Client: The target is the twitching motility protein PilT from Endozoicomonas montiporae, possibly just one domain: MNIDKILQLLADKKGSECFFTVGIPPNLKIGKSIHNVGSTVLTSEQANQSIRAFMGEERFEQFAKNKECNYGYNLKDVGRFRISAFFQKSEPGMVIL

My starting antibody Fv is: VH: EVQLVQSGAEVKKPGASVKVSCKASGYDLTSNSIYWVRQAPGQGLEWIGEIFADVDYTNFNEKFKSRATLTVDTSTSTAYLELSSLRSEDTAVYYCARTTDDDYWGQGTLVTVSS VL: DIQMTQSPSSLSASVGDRVTITCKASQNISRRVAWFQQKPGKAPKGLIRSANILESGVPSRFSGSGSGTDFTLTISSLQPEDFATYYCQQDYGFTYTFGQGTKVEIK

Structure prediction before any mutation:
């Protein structure tokens, strides 16, 4: 799962939030509505792989140790985002604004 | 320079299908959404749907959802609209477009549905 | 669906006139409105995005305003090339809706 491309879609739709949680497809909030991105339900493995690839190894290791992580992210030519990563029931997840 | 170049005019019988192409150059079609709009003769603009192929995202105007299919061929940088079960009221100019940061439109494709 | 209602449906004006076209949304859509110009036989051309941001290459005589439900497109001094049909469009939700259009004609 390429999170940068999902953020490109979020920006294109002028959405407010992007959600990554195990057990549902990634989804976007646009206005008051929630819309799934594709039909593929995120597994624990997919969420871990995608979040690790997105954060990079150093940040992910700190995230895994601390069980939470908040930082600013600038996607070139797309925009700036606020990343809130967490563990819920031992599974990683992210909310991106 | 970004260009969206569409396939040529089509004449179809009622009940047939049409597939309109939209070839992008100077633009990464796979990493951005593109949408489709039509305009019946003498009428206003009507949004059909949109596709963002890299994340398997499509969305449609409910009016077209059962009859319209949107695809992207990444190897040729070409987007496609397929509209099935054509009726005479589907006679229109069909446009592909990208309007987020800069405004890009295809030249339009006239589809005529007549018996 | 979010409905967009334009007024007027047509107007006649002279070169140099100030022209105002309005668009009303059926619900609050913040600033999520775009405006397009279309000349006969041509594809539409984007003029304004996000209610008041001019598209690249659009003359400064065009301006947009509004937030919530009421939006306007203004041409401060109409030029010969501005005789066209104008459409508003919402991009608030998952769908896009155009207004019915406003034809600006030579008086």
């Amino acid at each position: 799962m390429n999170i940068d491309k999902i953020l490109q879609l979020l920006a294109d739709k002028k959405g407010s939030e992007c959600f990554f949680t195990v057990g549902i497809p990634p989804n976007l909030k646009i206005g008051k509505s929630i819309h799934n991105v594709g039909s593929t339900v995120l597994t624990s493995e997919q969420a871990n792989q995608s979040i690790r690839a997105f954060m990079g190894e150093e940040r992910f290791e700190q995230f895994a140790k601390n069980k939470e992580c908040n930082y600013g992210y600038n996607l070139k030519d797309v925009g700036r985002f606020r990343i809130s990563a967490f563990f819920q029931k031992s599974e990683p997840g992210m909310v991106i604004l | 320079e970004v260009q969206l170049v569409q396939s040529g005019a089509e004449v179809k019988k009622p009940g047939a299908s049409v597939k309109v192409s939209c070839k992008a150059s100077g633009y990464d079609l796979t990493s951005n959404s593109i949408y489709w709009v039509r305009q019946a003769p003498g009428q206003g603009l009507e949004w059909i749907g949109e596709i963002f192929a890299d994340v398997d995202y499509t969305n449609f105007n409910e009016k077209f959802k059962s009859r319209a299919t949107l695809t992207v061929d990444t190897s040729t940088s070409t987007a496609y609209l397929e509209l099935s079960s054509l009726r005479s009221e589907d006679t229109a100019v069909y446009y592909c477009a990208r309007t987020t940061d800069d405004d890009y439109w295809g030249q339009g494709t006239l589809v005529t549905v007549s018996s | 669906d979010i409905q967009m209602t334009q007024s007027p449906s047509s107007l006649s004006a002279s070169v140099g006139d100030r022209v105002t076209i309005t668009c009303k949304a059926s619900q609050n859509i913040s600033r999520r409105v775009a405006w397009f110009q279309q000349k006969p036989g041509k594809a539409p051309k984007g003029l304004i995005r996000s209610a008041n941001i001019l598209e690249s290459g659009v003359p400064s005589r065009f301006s947009g305003s509004g937030s919530g439900t009421d939006f306007t497109l203004t041409i401060s001094s109409l030029q010969p090339e501005d005789f066209a049909t104008y459409y508003c469009q919402q991009d608030y939700g998952f769908t896009y809706t155009f207004g019915q259009g406003t034809k600006v004609e030579i008086k």

How does it sit?

Consultant: Every structure and outcome here is a computed prediction, with no assay behind it. H: and L: mark the binder's heavy and light chains, each numbered sequentially; unprefixed residues are the target's.

Heavy CDR2 lies along the target's first helix, with H:F52, H:V55 and H:Y57 around L9 and H:D56 hydrogen-bonding to G38, backbone to backbone. Salt bridges join H:D54 to K5, H:E50 to K13 and H:R98 to D12. Light CDR3 reaches I30 and H35. This design is our first parent sequence.

Client: L:R32 hydrogen-bonds to K13's backbone, and L:Y96 also bonds to K13. How does L:R32K/Y96D alter recognition?

Consultant: Predicted recognition worsens. No reliable pose emerges, so the cause is unclear.

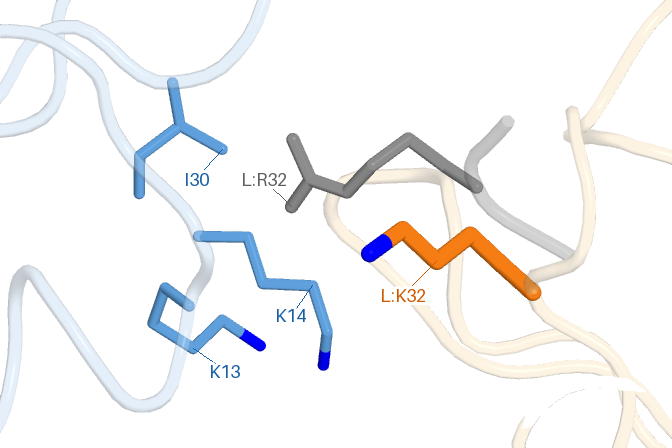
L:R32K near target K13, K14 and I30, with the old side chain gray, the new orange and the target blue. Only one of the repeated predictions is pictured each time, with dashes for its possible hydrogen bonds; the text follows the consensus of the predictions, so the two can differ.

Client: H:S31 in CDR1 grazes K5 and Q8, while H:Y57 rests on L9. Estimate whether H:S31G/Y57N improves, impairs or maintains binding.

Consultant: It likely impairs predicted binding, and the pose is uncertain. Asparagine may cover the leucine less well than an aromatic ring, though either swap could be responsible.

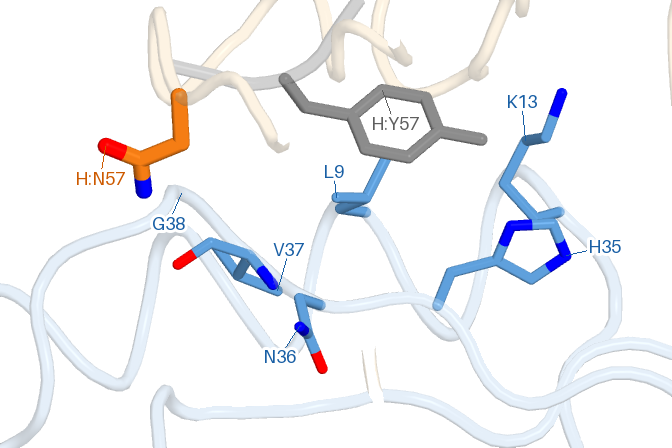
H:Y57N near target L9, K13 and H35.

Client: H:V55 sits against K5, I6 and V37, and L:R32 bonds to K13's backbone. Does H:V55I/L:R32N compromise recognition?

Consultant: No, predicted recognition is about the same. The larger isoleucine adds L9 and H:Y57 gains K13 and V37, but L:N32 only brushes K14 and H:S33 loses its bonds to D12. Gains and losses may cancel.

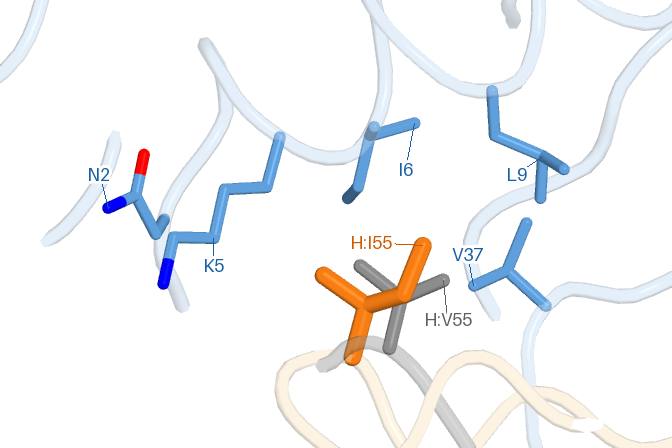
H:V55I near target K5, I6, L9 and V37.

Client: H:Y57 touches L9 and L:Y96 bonds to K13. With H:Y57H/L:Y96F, is binding tightened or loosened?

Consultant: Greatly loosened, by the look of the prediction, with no dependable pose. Keeping rings at both positions is apparently not enough.

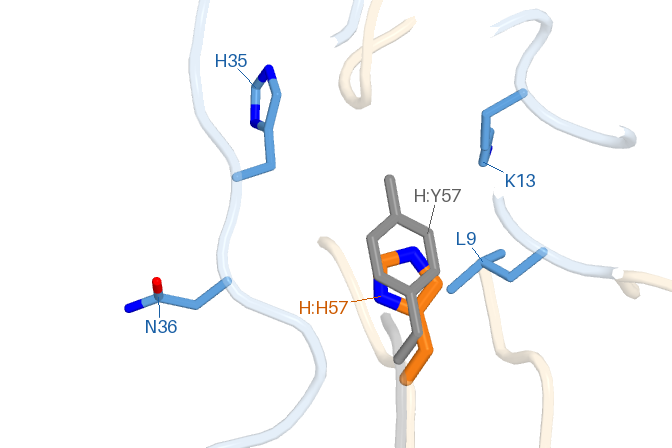
H:Y57H near target L9, K13 and H35.

Client: H:S33 hydrogen-bonds to D12, and H:D54 pairs with K5. How does H:S33Q/D54E alter recognition?

Consultant: Predicted recognition is essentially unchanged. Glutamine trades the D12 bonds for contact with L9. Glutamate still touches K5 but replaces the salt bridge with a hydrogen bond to N2, so these look like even exchanges.

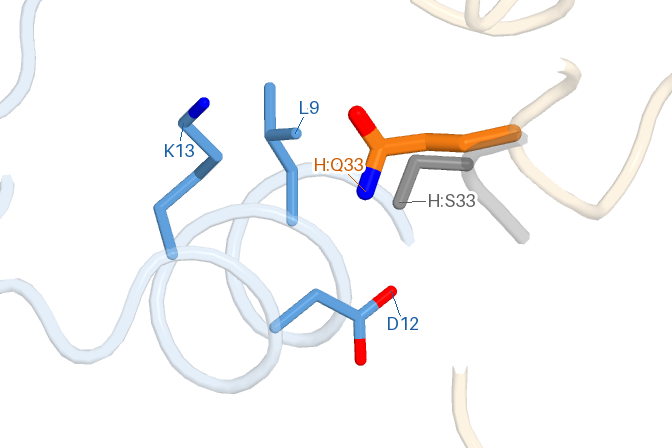
H:S33Q near target L9, D12 and K13.

Client: From that same H:D54 salt bridge and H:Y57's contact with L9, estimate the effect of H:D54E/Y57K.

Consultant: It likely impairs predicted binding severely, leaving no trustworthy pose. H:D54E was tolerated in the previous trial, so suspicion falls on the lysine, which brings positive charge to a lysine-rich surface.

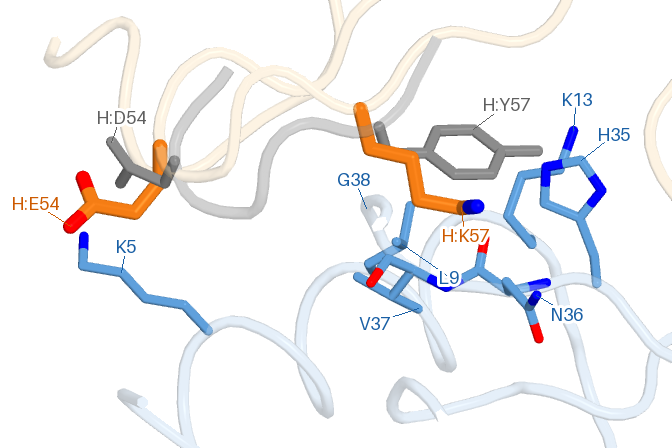
H:D54E/Y57K laid onto the parent sequence's pose, near target K5, L9 and K13.

Client: L:S50 in CDR2 skims K14, and L:F94 lies on I30 and H35. Does L:S50D/F94D compromise recognition?

Consultant: No, it is predicted to be largely unaffected. L:D50 forms a salt bridge with K14, and L:D94 bonds to target S33 while keeping H35. That may offset losses that include the I30 contact and L:R32's bond to K13.

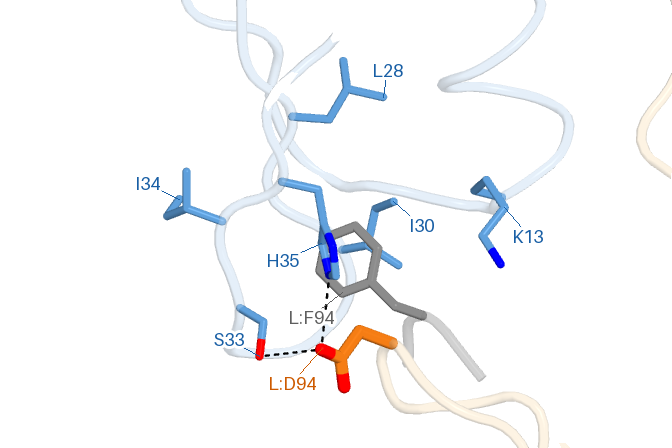
L:F94D near target I30, S33 and H35.

Client: H:Y57 covers L9 and L:R32 holds K13's backbone. Does H:Y57D/L:R32S tighten or loosen binding?

Consultant: The prediction has it much looser, without a credible pose. L:R32 has already been replaced harmlessly once, so exchanging the ring beside L9 for a charge is the likelier cause.

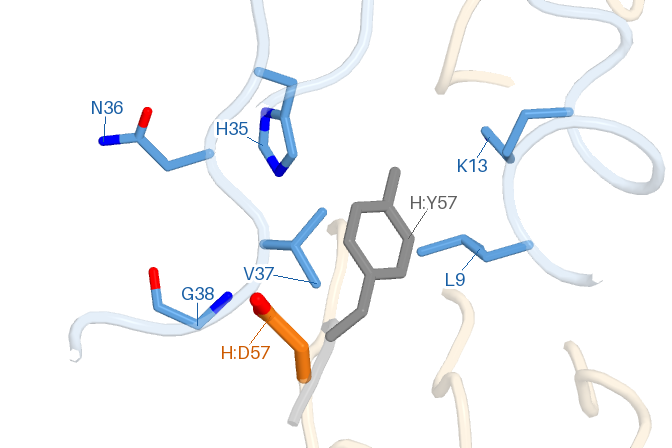
H:Y57D laid onto the parent sequence's pose, near target L9, K13 and V37.

Client: L:R32 bonds to K13, and L:F94 contacts I30 and H35. How does L:R32Y/F94Y alter recognition?

Consultant: Predicted recognition improves, and this becomes the parent sequence. L:Y32 lies against K14. L:Y94 keeps I30 and H35 and adds packing and a backbone hydrogen bond with K13, although H:S33 lets go of D12. Rings plausibly suit the lysines' long hydrocarbon stems, but I cannot divide the credit.

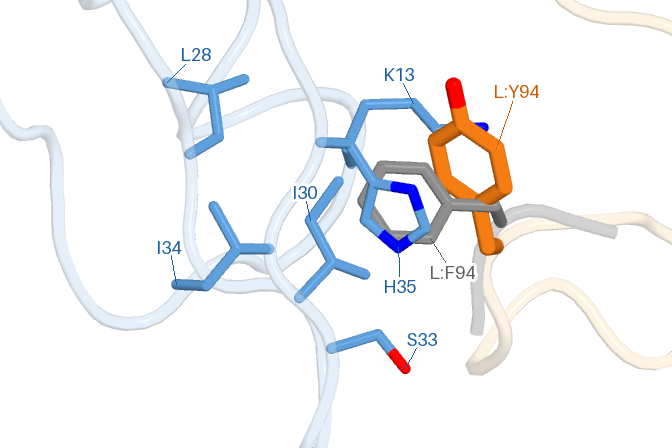
L:F94Y near target K13, I30 and H35.

Client: H:D54 pairs with K5, and L:G93 lightly touches K13. Estimate what H:D54G/L:G93S does to binding.

Consultant: It likely impairs modelled binding. Glycine gives up the salt bridge, L:S93 finds no lasting contact, and L:Y94 stops packing against K13. H:D28 and H:T30 pick up K5, apparently without making up the loss.

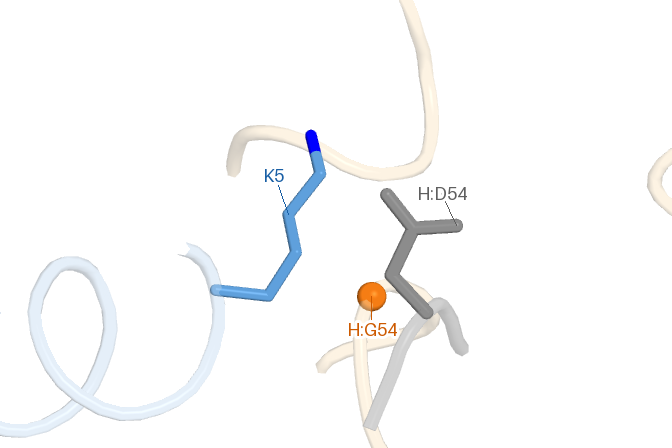
H:D54G near target K5.

Client: H:S31 now makes a backbone hydrogen bond with Q8, and H:S33 just brushes L9. Does H:S31D/S33L compromise recognition?

Consultant: No, predicted recognition improves, and both swaps join the parent sequence. H:D31 gives K5 another salt bridge, while H:L33 nestles against L9, D12 and K13. Matching charge and fuller cover of the helix may both contribute.

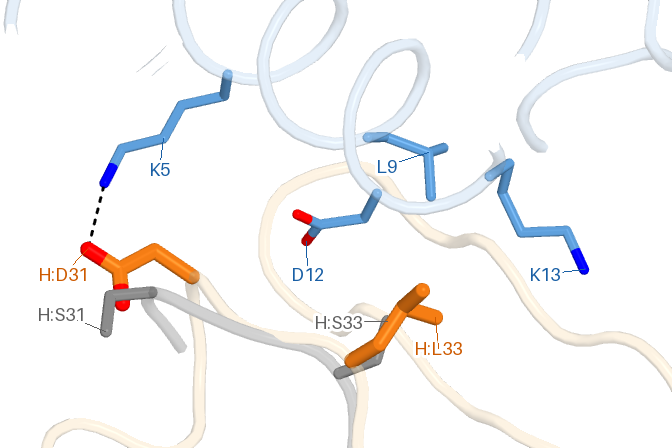
H:S31D/S33L near target K5, L9, D12 and K13.

Client: L:Y32 rests on K14, and L:Y94 engages K13, I30 and H35. With L:Y32V/Y94R, is binding tightened or loosened?

Consultant: Sharply loosened, in the prediction. Valine hardly reaches K14, and arginine keeps only H35. Both lysines lose a ring, and the added positive charge probably suits them poorly.

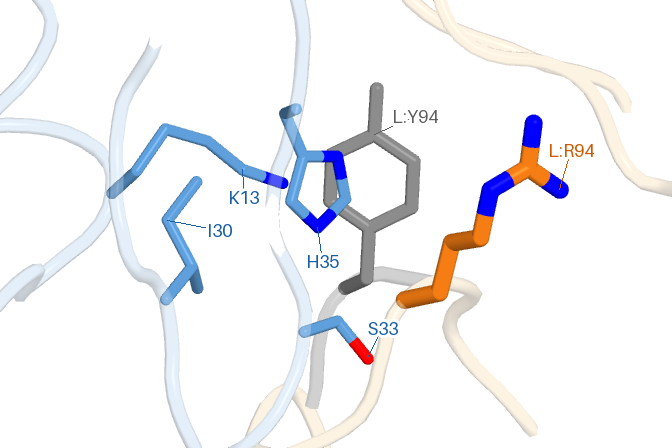
L:Y94R near target K13, I30, S33 and H35.

Client: L:I53 in CDR2 has no stable target contact, and L:Y96 bonds to K13. How does L:I53T/Y96V alter recognition?

Consultant: Predicted recognition improves, so the parent sequence takes both. Neither new residue touches the target consistently, and the contacts do not explain the gain. The L:Y96 bond appears dispensable here.

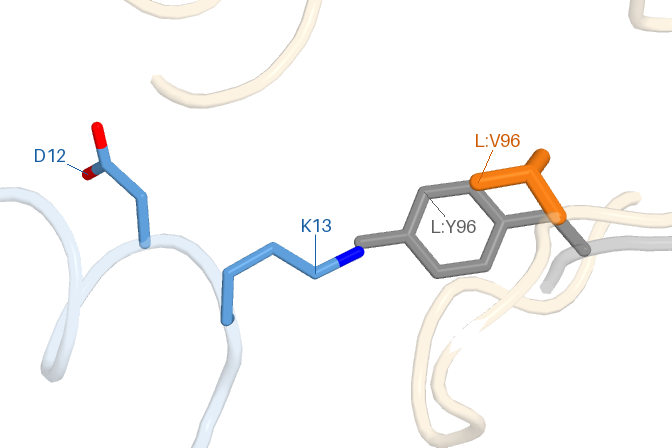
L:Y96V near target D12 and K13.

Client: L:D91 in CDR3 forms a salt bridge with K14, and L:G93 grazes K13. Estimate the effect of L:D91V/G93S.

Consultant: It likely maintains predicted binding. Both new residues make only glancing contacts, and the salt bridge goes. H:T100 now meets D12 and L:Y92 meets G31, which may compensate.

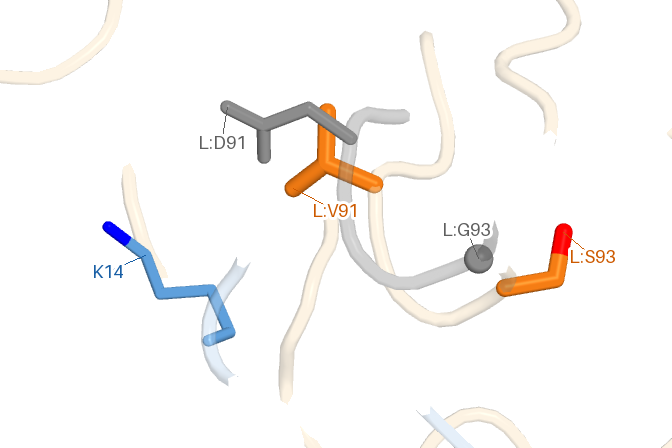
L:D91V/G93S near target K14.

Client: H:D54 still pairs with K5, and H:Y57 still covers L9. Does H:D54Y/Y57K compromise recognition?

Consultant: Yes, predicted recognition is badly compromised, and no pose is convincing. Removing an acid and adding a lysine may both work against this positive surface.

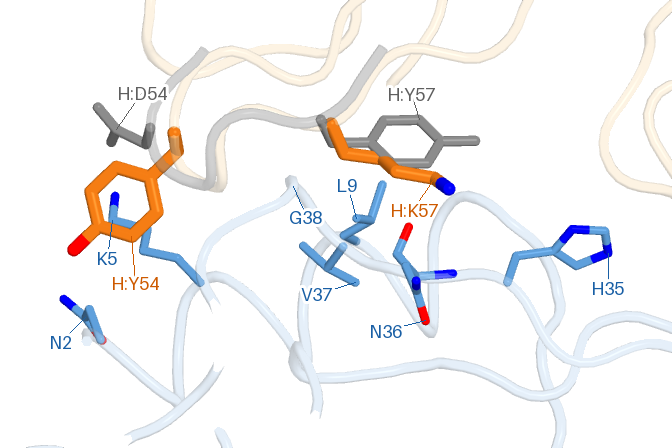
H:D54Y/Y57K laid onto the parent sequence's pose, near target K5, L9 and V37.

Client: H:L33 sits on L9 and D12, and H:N59 in CDR2 skims K13. With H:L33R/N59S, is binding tightened or loosened?

Consultant: Loosened, going by the prediction. Arginine gains a salt bridge with D12 but comes close to K13 and K14, where repulsion may outweigh it. H:S59 makes no steady contact, and H:D31 no longer packs against K5.

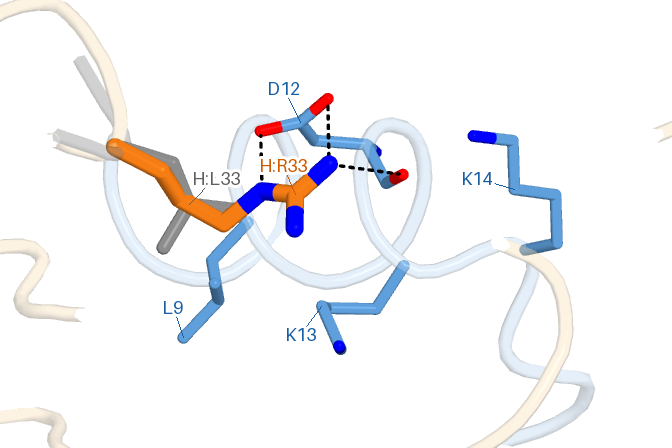
H:L33R near target L9, D12, K13 and K14.

Client: Which design is best overall?

Consultant: The one carrying H:S31D/S33L and L:R32Y/I53T/F94Y/Y96V. Its predicted binding is far better than the start's, and its modelled interface is confident.

Its sequence is: VH: EVQLVQSGAEVKKPGASVKVSCKASGYDLTDNLIYWVRQAPGQGLEWIGEIFADVDYTNFNEKFKSRATLTVDTSTSTAYLELSSLRSEDTAVYYCARTTDDDYWGQGTLVTVSS VL: DIQMTQSPSSLSASVGDRVTITCKASQNISRYVAWFQQKPGKAPKGLIRSANTLESGVPSRFSGSGSGTDFTLTISSLQPEDFATYYCQQDYGYTVTFGQGTKVEIK

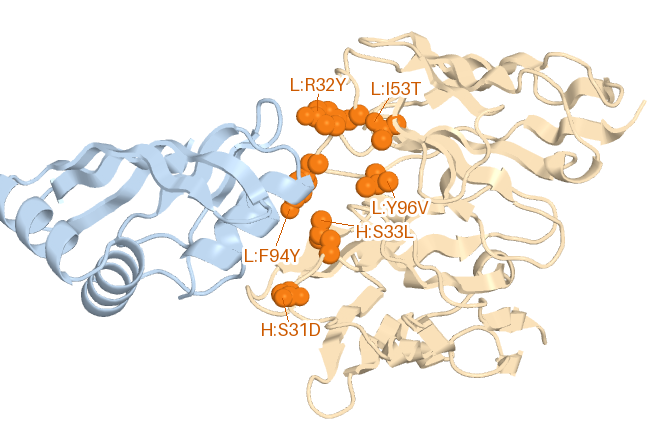
The final complex, with the target pale blue, the binder pale orange and changed side chains as orange spheres.

Client: What does this target want from a binder?

Consultant: The predictions favor acids facing its lysines: H:D31 and H:D54 at K5, and H:E50 at K13. L:D91 at K14 seems more negotiable. They favor hydrophobic cover around L9 and V37 from H:L33, H:F52, H:V55 and H:Y57, with H:D56's backbone meeting G38. On the light chain they favor tyrosines, L:Y32 against K14 and L:Y94 across K13, I30 and H35.

They disfavor adding positive charge near the lysines, even to reach D12, and dropping both light-chain tyrosines together. Above all, they favor keeping H:Y57. Every trial replacing it fares worse and loses a reliable pose, though each also carries a second swap.